Client: The target is the N-terminal of MaoC-like dehydratase domain-containing protein from Rhodobiaceae bacterium.

Target sequence: MLNLNAINYEFPGDSFIIDKKTNELVSLSTGKQTSINIDNNDSHQIFSLIAMSHSGISLDELFKLLDFDVSKGPMLGQCDISFNSKIMLNQKYDVKGRIISLDHKKSKKIGDIDIVKFVVEIILEKEKIVSAEYTLILPC

Starting minibinder sequence: MVTVKITYRLRRNGKPIEISREADSPFVPLGGSWEVFEARAEKTLALAFDELQEFGADDVTEIRIVFPLEDR

Modelled complex:
């Protein structure tokens, strides 16, 4: 049984800045060079994913908070990313996150599962720049 | 490899468009490591971002990736 008190738990968060060197390194590591970004100060949009690493909580800590036994095989079910603005180079962004819902579902094919949704947001001056919502599937 | 469904909401010539397609992704159970989770989710999403260049979109407003639950 997951810890229902984890609903609305706010992650510690952090801050990050993307410089030009880091942006170029990430673009190369994705396997394709894109020179399209050289015409503006925009970062590669994959940096919206960096928000997860700046949430201030590890997966082990998240599973411990939820009272989830990781040996049961947690799964990523869905990822929903919304973009309000582009992430700019050399700009400091704050990251915030929270657990938004815990649900239980019975499935004939995969048995009982718990569905956990959490959100991680990239913030500039109180404005949401990018919001990433993750849906975890946690077998019971 | 698993087949994931990717849905994009984007703008082209000022008009909102929704495009859905399927892609093959290396789906692996999380195993309790945030770094492994992040790397695999990021790899799948990076493929989605690279694909957006082919759509000729003015901008992207939403990306949704749905991973299959069955046979895992």
């Amino acid at each position: 049984m997951l810890n229902l008190n984890a609903i609305n738990y706010e992650f510690p968060g952090d801050s990050f800045i993307i410089d030009k060197k880091t942006n170029e390194l990430v673009s190369l590591s994705t396997g394709k060079q894109t020179s399209i970004n050289i015409d503006n100060n925009d970062s590669h949009q994959i940096f919206s994913l960096i928000a997860m690493s700046h949430s201030g909580i590890s997966l082990d800590e998240l599973f411990k908070l939820l009272d989830f036994d990781v040996s049961k095989g947690p799964m990523l079910g869905q990822c929903d990313i919304s973009f309000n603005s582009k992430i700019m180079l050399n700009q400091k962004y704050d990251v915030k996150g929270r657990i938004i819902s815990l649900d239980h579902k019975k499935s004939k094919k995969i048995g009982d599962i718990d569905i956990v949704k959490f959100v991680v947001e990239i913030i500039l001056e109180k404005e949401k720049i990018v919001s990433a919502e993750y849906t975890l599937i946690l077998p019971c | 490899m698993v087949t994931v469904k990717i849905t994009y909401r984007l703008r082209r010539n000022g008009k909102p468009i929704e495009i859905s397609r399927e892609a093959d992704s290396p789906f692996v159970p999380l195993g309790g490591s945030w770094e492994v989770f992040e790397a695999r989710a990021e790899k799948t999403l990076a493929l989605a971002f690279d694909e957006l260049q082919e759509f000729g979109a003015d901008d992207v407003t939403e990306i949704r990736i749905v991973f299959p639950l069955e046979d895992r």

Consultant: All the structures and effects we discuss are model predictions, untested by experiment.

Client: The first mutant is F67L+L69K. Binder F67 lies against target L76 and G77, with a backbone hydrogen bond to G77, and binder L69 touches target I137. What happens?

Consultant: The pair is predicted to be tolerated, and the starting design remains the parent. L67 loses target L76 but keeps the backbone bond, which needs no particular side chain. K69 has no lasting contact, suggesting that this loop position contributes little.

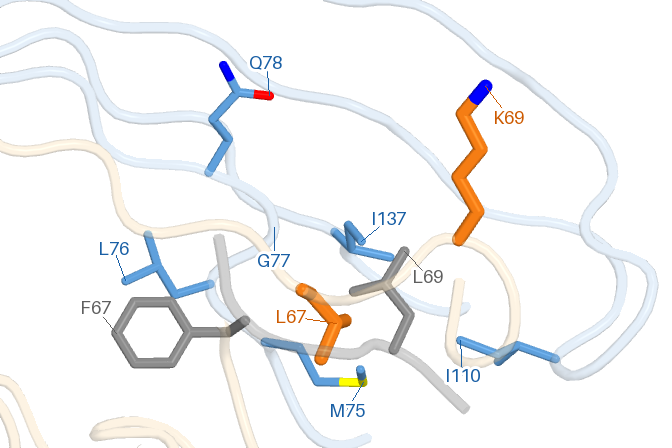
F67L+L69K near target L76, G77 and I137, with old side chains in gray, new ones in orange and target residues in blue. Each close-up shows one of several predicted models, with close polar atoms joined by dashes; a bond that most other predictions lack is treated as absent in the text.

Client: What about S33P+I65V? Binder S33 grazes target L59 from a loop, and I65, in the third strand, makes a backbone hydrogen bond to target C79.

Consultant: The predicted effect is neutral. P33 has no stable contact, while V65 keeps the bond. Valine, like isoleucine, is beta-branched and suits a strand, which probably preserves the pairing.

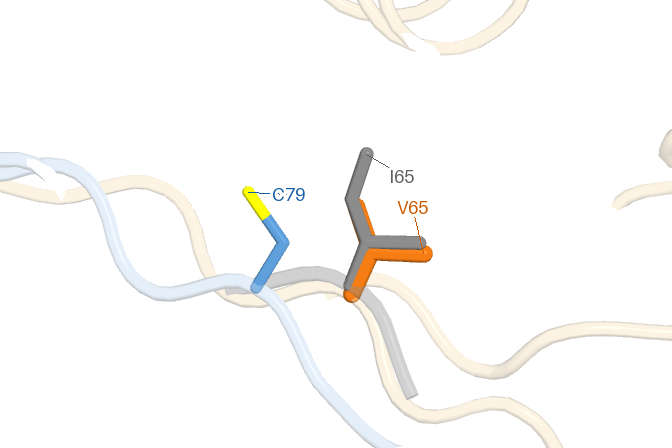
I65V beside target C79.

Client: Next is W34I+R64E. In the binder's first helix, W34 nestles against target M52, L59 and F118. Binder R64 touches target Q78 and forms a salt bridge with D80.

Consultant: It comes out level in the prediction. I34 meets target L59, D60 and F63, while E64 hydrogen-bonds to Q78 but puts a negative charge near D80. The new contacts may offset the losses, and the salt bridge appears dispensable.

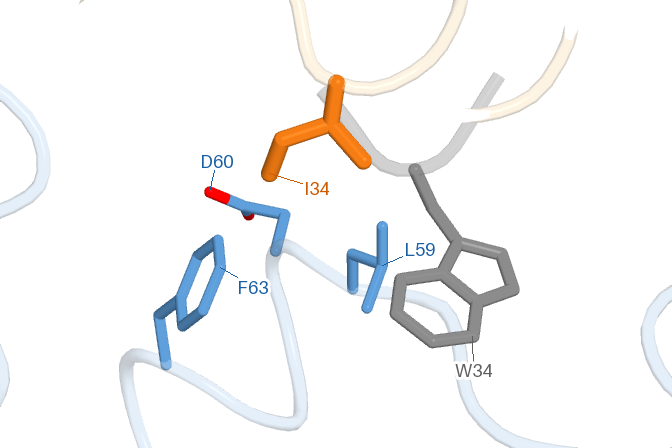
W34I with target L59, D60 and F63, the old binder overlaid on the new pose.

Client: And W34Q+F49L+L69V? Binder W34 and L69 sit as before, and F49, on the helix, contacts target Q45, I46 and F83.

Consultant: All three together are predicted to be tolerated. Q34 rests on target S58, L49 keeps only target I46, and V69 moves to target I110. The contacts don't explain why losing so much aromatic surface costs so little.

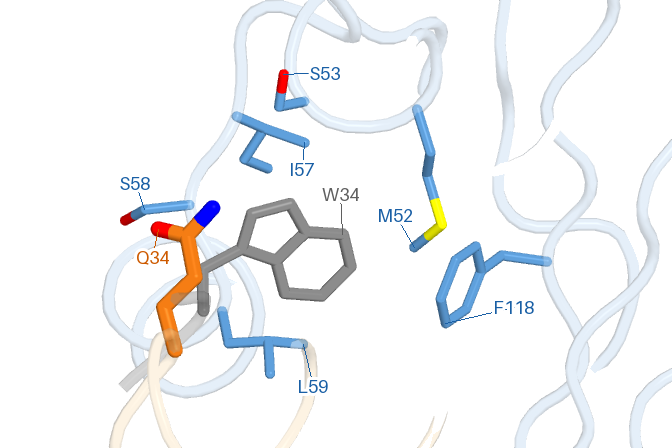
W34Q among target M52, S58, L59 and F118.

Client: How does E42Q+I63R fare? Binder E42 brushes target I46 and L49. Binder I63 pairs its backbone with target I81 and leans on F83.

Consultant: It is predicted to be severely damaging and is discarded. No reliable bound arrangement emerges, so there are no new contacts to interpret. I suspect the arginine, which brings a charge to a hydrophobic spot, but the two substitutions aren't separated.

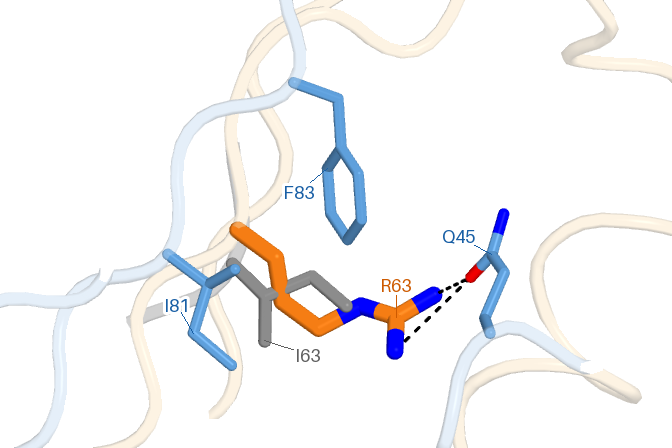
I63R near target Q45, I81 and F83.

Client: Then I63F+L69V, replacing the binder residues that touch target F83 and I137, respectively?

Consultant: This is predicted to diminish binding, so the parent stays. F63 keeps the backbone bond but lies against target I81 instead of F83, and V69 touches target M75 and I137. Since L69V appears in an earlier tolerated mutant, position 63 is the likelier cause. Shape may matter there as well as hydrophobicity.

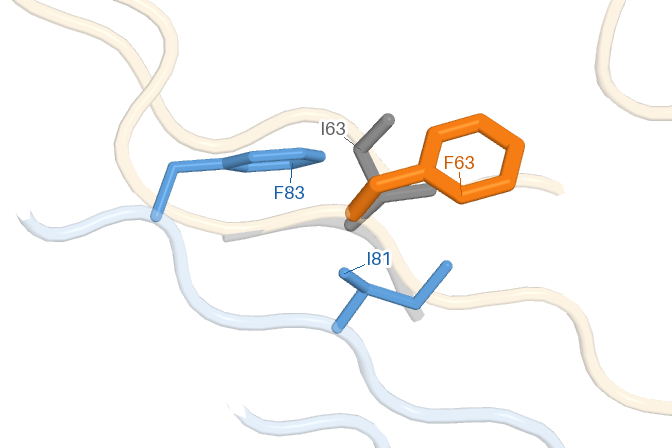
I63F beside target I81 and F83.

Client: Consider L30M+F67M. Binder L30 rests on target P74 and M75 from a loop, and F67 covers target L76 and G77.

Consultant: The prediction is essentially unchanged. M30 keeps leucine's partners, as a flexible hydrophobic replacement might. M67 retains only the backbone bond to target G77, again suggesting that the ring is optional.

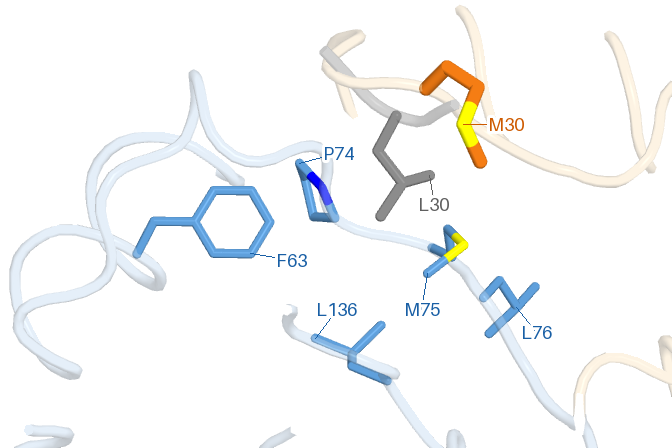
L30M with target F63, P74, M75 and L76.

Client: What of S33F+T61L+L69P? Binder S33 skims target L59, T61 makes a backbone hydrogen bond with target F83, and L69 meets target I137.

Consultant: The mutant is computed to be neither favorable nor unfavorable. F33 reaches target P74 while binder L30 loses it and M75, so one contact may compensate for others. L61 preserves the backbone bond, and P69 has no persistent partner.

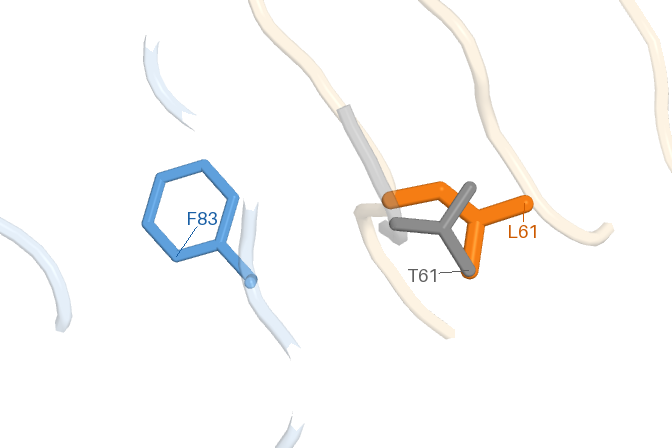
T61L beside target F83.

Client: Now E38H+R64Y. From the helix, binder E38 hydrogen-bonds to the backbone of target S53, and R64 has its salt bridge with target D80.

Consultant: These substitutions are predicted to be tolerated. H38 bonds to the backbone of target L49 and touches M52 and S53. Y64 lies over target Q78 and D80, hydrogen-bonding to Q78. Both positions seem able to trade one polar interaction for another.

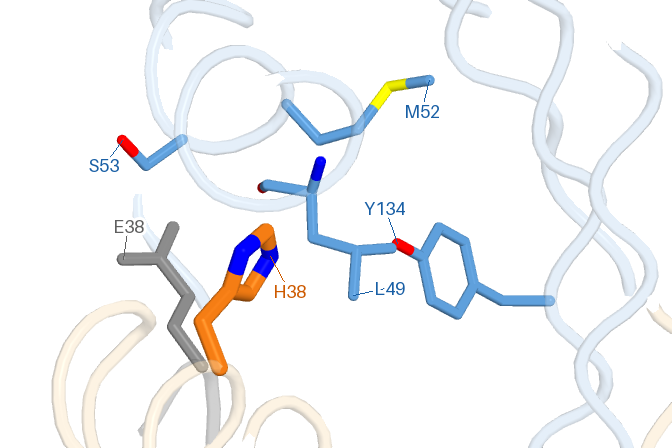
E38H among target L49, M52 and S53.

Client: And F49L+E70S? Binder F49 spans target Q45, I46 and F83, while E70, in the tail, forms a salt bridge with target K109.

Consultant: It comes out even with the parent in the prediction. L49 holds only target Q45, and S70 hardly reaches K109. A new salt bridge between binder D50 and target K32 may compensate, or the tail's bridge may simply be worth little.

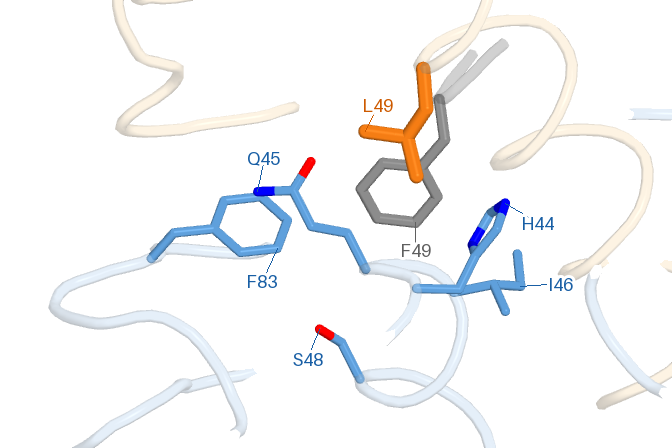
F49L near target Q45, I46 and F83.

Client: What does E38A+F49W do? It alters the binder's hydrogen-bond partner for target S53 and the ring beside target Q45, I46 and F83.

Consultant: No real change is predicted. A38 makes no sustained contact, and W49 touches just target Q45. With larger and smaller side chains both accepted, binder position 49 doesn't look like a tight socket.

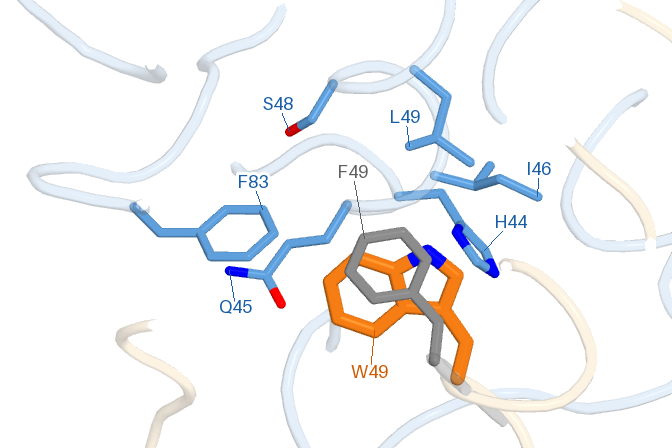
F49W near target Q45, I46 and F83.

Client: Take V60K+I63L+I65W. Binder V60 and I63 both contact target F83, and the backbones of I63 and I65 pair with target I81 and C79.

Consultant: The predicted effect is strongly negative, and the parent is retained. The mutant finds no convincing placement on the target. Replacing three beta-branched residues, while adding charge and bulk, may disrupt the strand pairing, though no single substitution can be blamed.

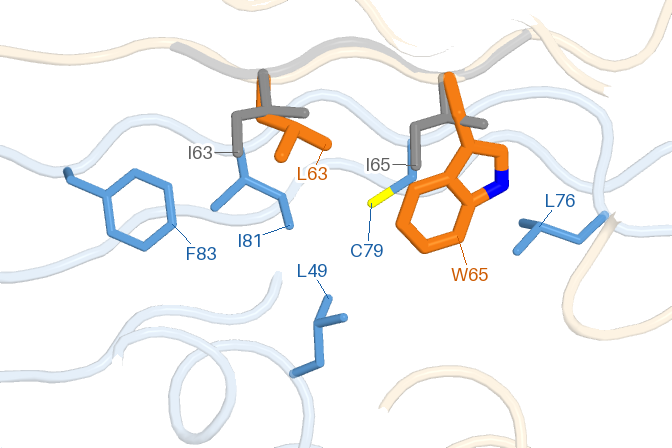
I65W and I63L near target L76, C79, I81 and F83.

Client: How about A41L+T61I? Binder A41, on the helix, has no regular target contact, and T61 bonds to the backbone of target F83.

Consultant: This is predicted to boost binding and becomes the parent. L41 reaches target Y134, plausibly filling space that alanine leaves empty. I61 keeps the backbone bond with a side chain well suited to a strand. Either substitution could contribute.

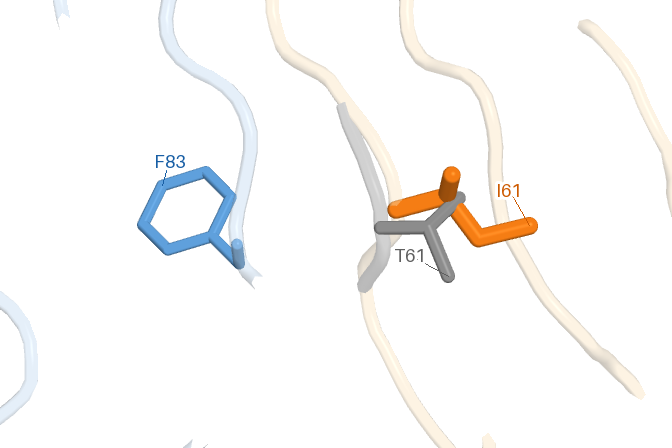
T61I beside target F83.

Client: On that parent, what about V28P+W34Q+V60I? Binder V28 has no consistent partner, W34 now touches target M52, S58 and L59, and V60 meets target F83.

Consultant: The combination is predicted to be tolerated, without displacing the parent. P28 stays uninvolved, and I60 keeps target F83. Q34 touches target L59 and hydrogen-bonds to its backbone, perhaps making up for the lost ring.

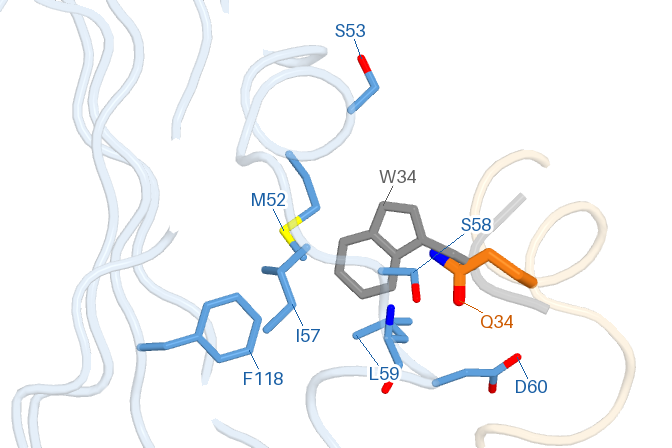
W34Q among target M52, S58, L59 and D60.

Client: Next is F27L+E62I+R64W. Binder F27 touches target L76, E62 sits near the like charge of target D80, and R64 forms a salt bridge with D80.

Consultant: It comes out behind in the prediction and is dropped. L27 loses target L76, though binder V28 picks it up. I62 touches target S82, and W64 lies on D80 without a salt bridge. Earlier mutants lose that bridge harmlessly, so these contacts leave the decline unexplained.

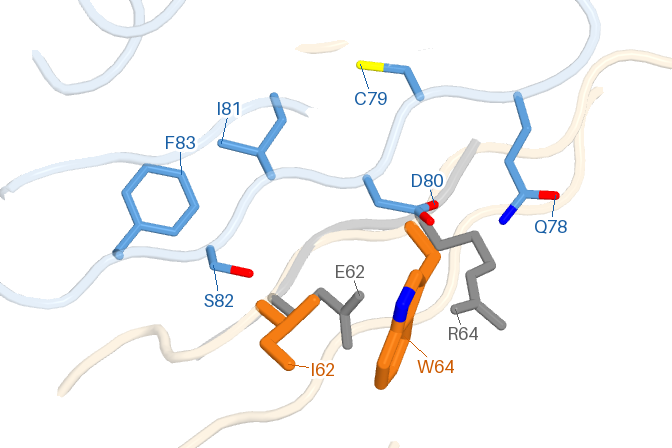
R64W and E62I near target Q78, D80 and S82.

Client: And E62G+V66E+F67Y, along the third strand? Binder E62 is close to target D80, V66 touches target Q78, and F67 lies on target L76 and G77.

Consultant: This mutant is computed to be favorable and takes over as parent. E66 and Y67 keep their predecessors' contacts, while G62 only skims the target. Binder R9, in the first strand, now forms a salt bridge with target D80 and a hydrogen bond to S82. Removing the glutamate may relieve repulsion and make room for R9, although E62G isn't tried alone.

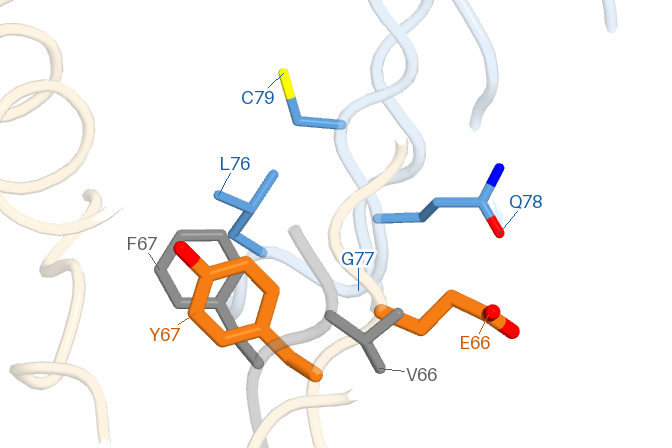
F67Y and V66E along target L76, G77 and Q78.

Client: What happens with E38Q+L41A? In this parent, binder E38 touches target L49 and hydrogen-bonds to both the side chain and backbone of S53. Binder L41 contacts target C79.

Consultant: The pair is predicted to be damaging, so E38 and L41 stay. Q38 touches target M52 and still bonds to S53, but not to its backbone. A41 only grazes target L49. Since earlier mutants tolerate changes at 38, losing the leucine's bulk is the likelier cause, though that remains an inference.

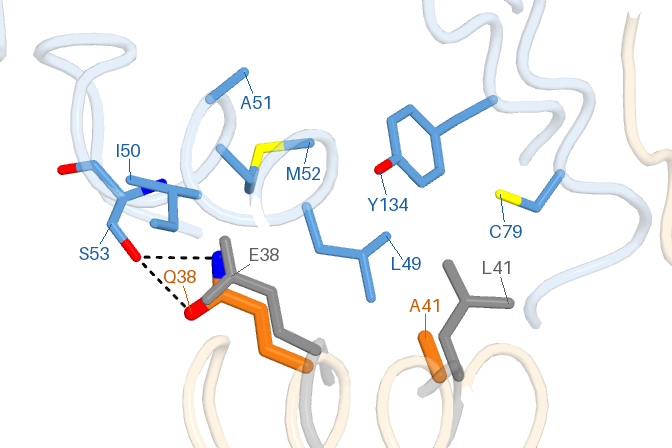
E38Q+L41A among target L49, M52, S53 and C79.

Client: What about G31R+Q53E? Binder G31, in a loop, just brushes target V70, and Q53, on the helix, has no steady partner.

Consultant: It is predicted to be advantageous and is carried forward. R31 makes only glancing contact with target L59, V70 and S71, and E53 has no lasting contact. Elsewhere, binder L30 gains target L76, and E38 gains target I50 and a hydrogen bond to the backbone of M52. The benefit may be indirect, through better seating of the loop and helix.

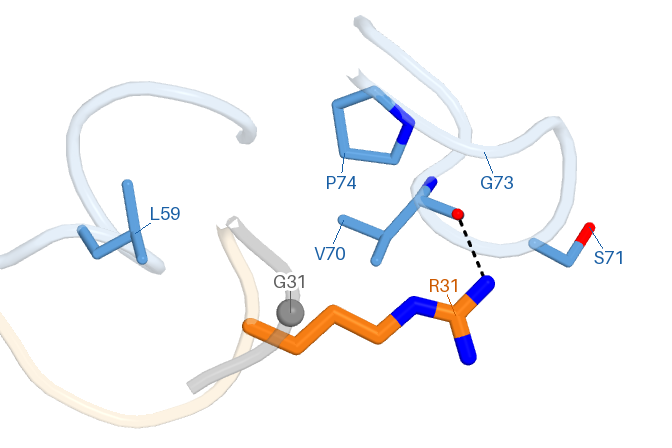
G31R near target L59, V70 and S71.

Client: Which design is best overall, and what does this target want from a binder?

Consultant: The best carries G31R+A41L+Q53E+T61I+E62G+V66E+F67Y. It comes out far ahead of the start in the prediction, with a confidently modelled interface.

Final sequence: MVTVKITYRLRRNGKPIEISREADSPFVPLRGSWEVFEARLEKTLALAFDELEEFGADDVIGIRIEYPLEDR

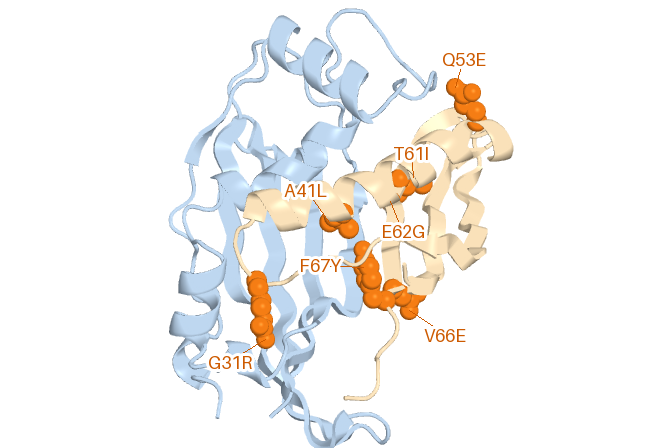
The final complex, with the target in pale blue, the binder in pale orange and side chains that differ from the start as orange spheres.

Consultant: The predictions favor a binder strand whose positions 61, 63, 65 and 67 pair by backbone with target F83, I81, C79 and G77. They favor isoleucine at 63, against target F83, and moderate, beta-branched hydrophobics at 60 and 65. Every mutant altering 63 falls behind, though always alongside other substitutions. Charge or extra bulk at these three positions looks best avoided.

On the binder's helix, they favor leucine over alanine at 41, reaching target L49, C79 and Y134. Binder L30, F37 and L45 extend the hydrophobic surface, though the latter two are never varied. Near target D80, the preferred arrangement has binder R9 forming a salt bridge, with glycine in place of an acid at 62.

Binder W34, E38, F49, R64, position 67's ring and the tail all accept replacements in at least some mutants. The predictions therefore favor preserving the strand pairing and filling the space beside the helix over retaining every aromatic contact or salt bridge.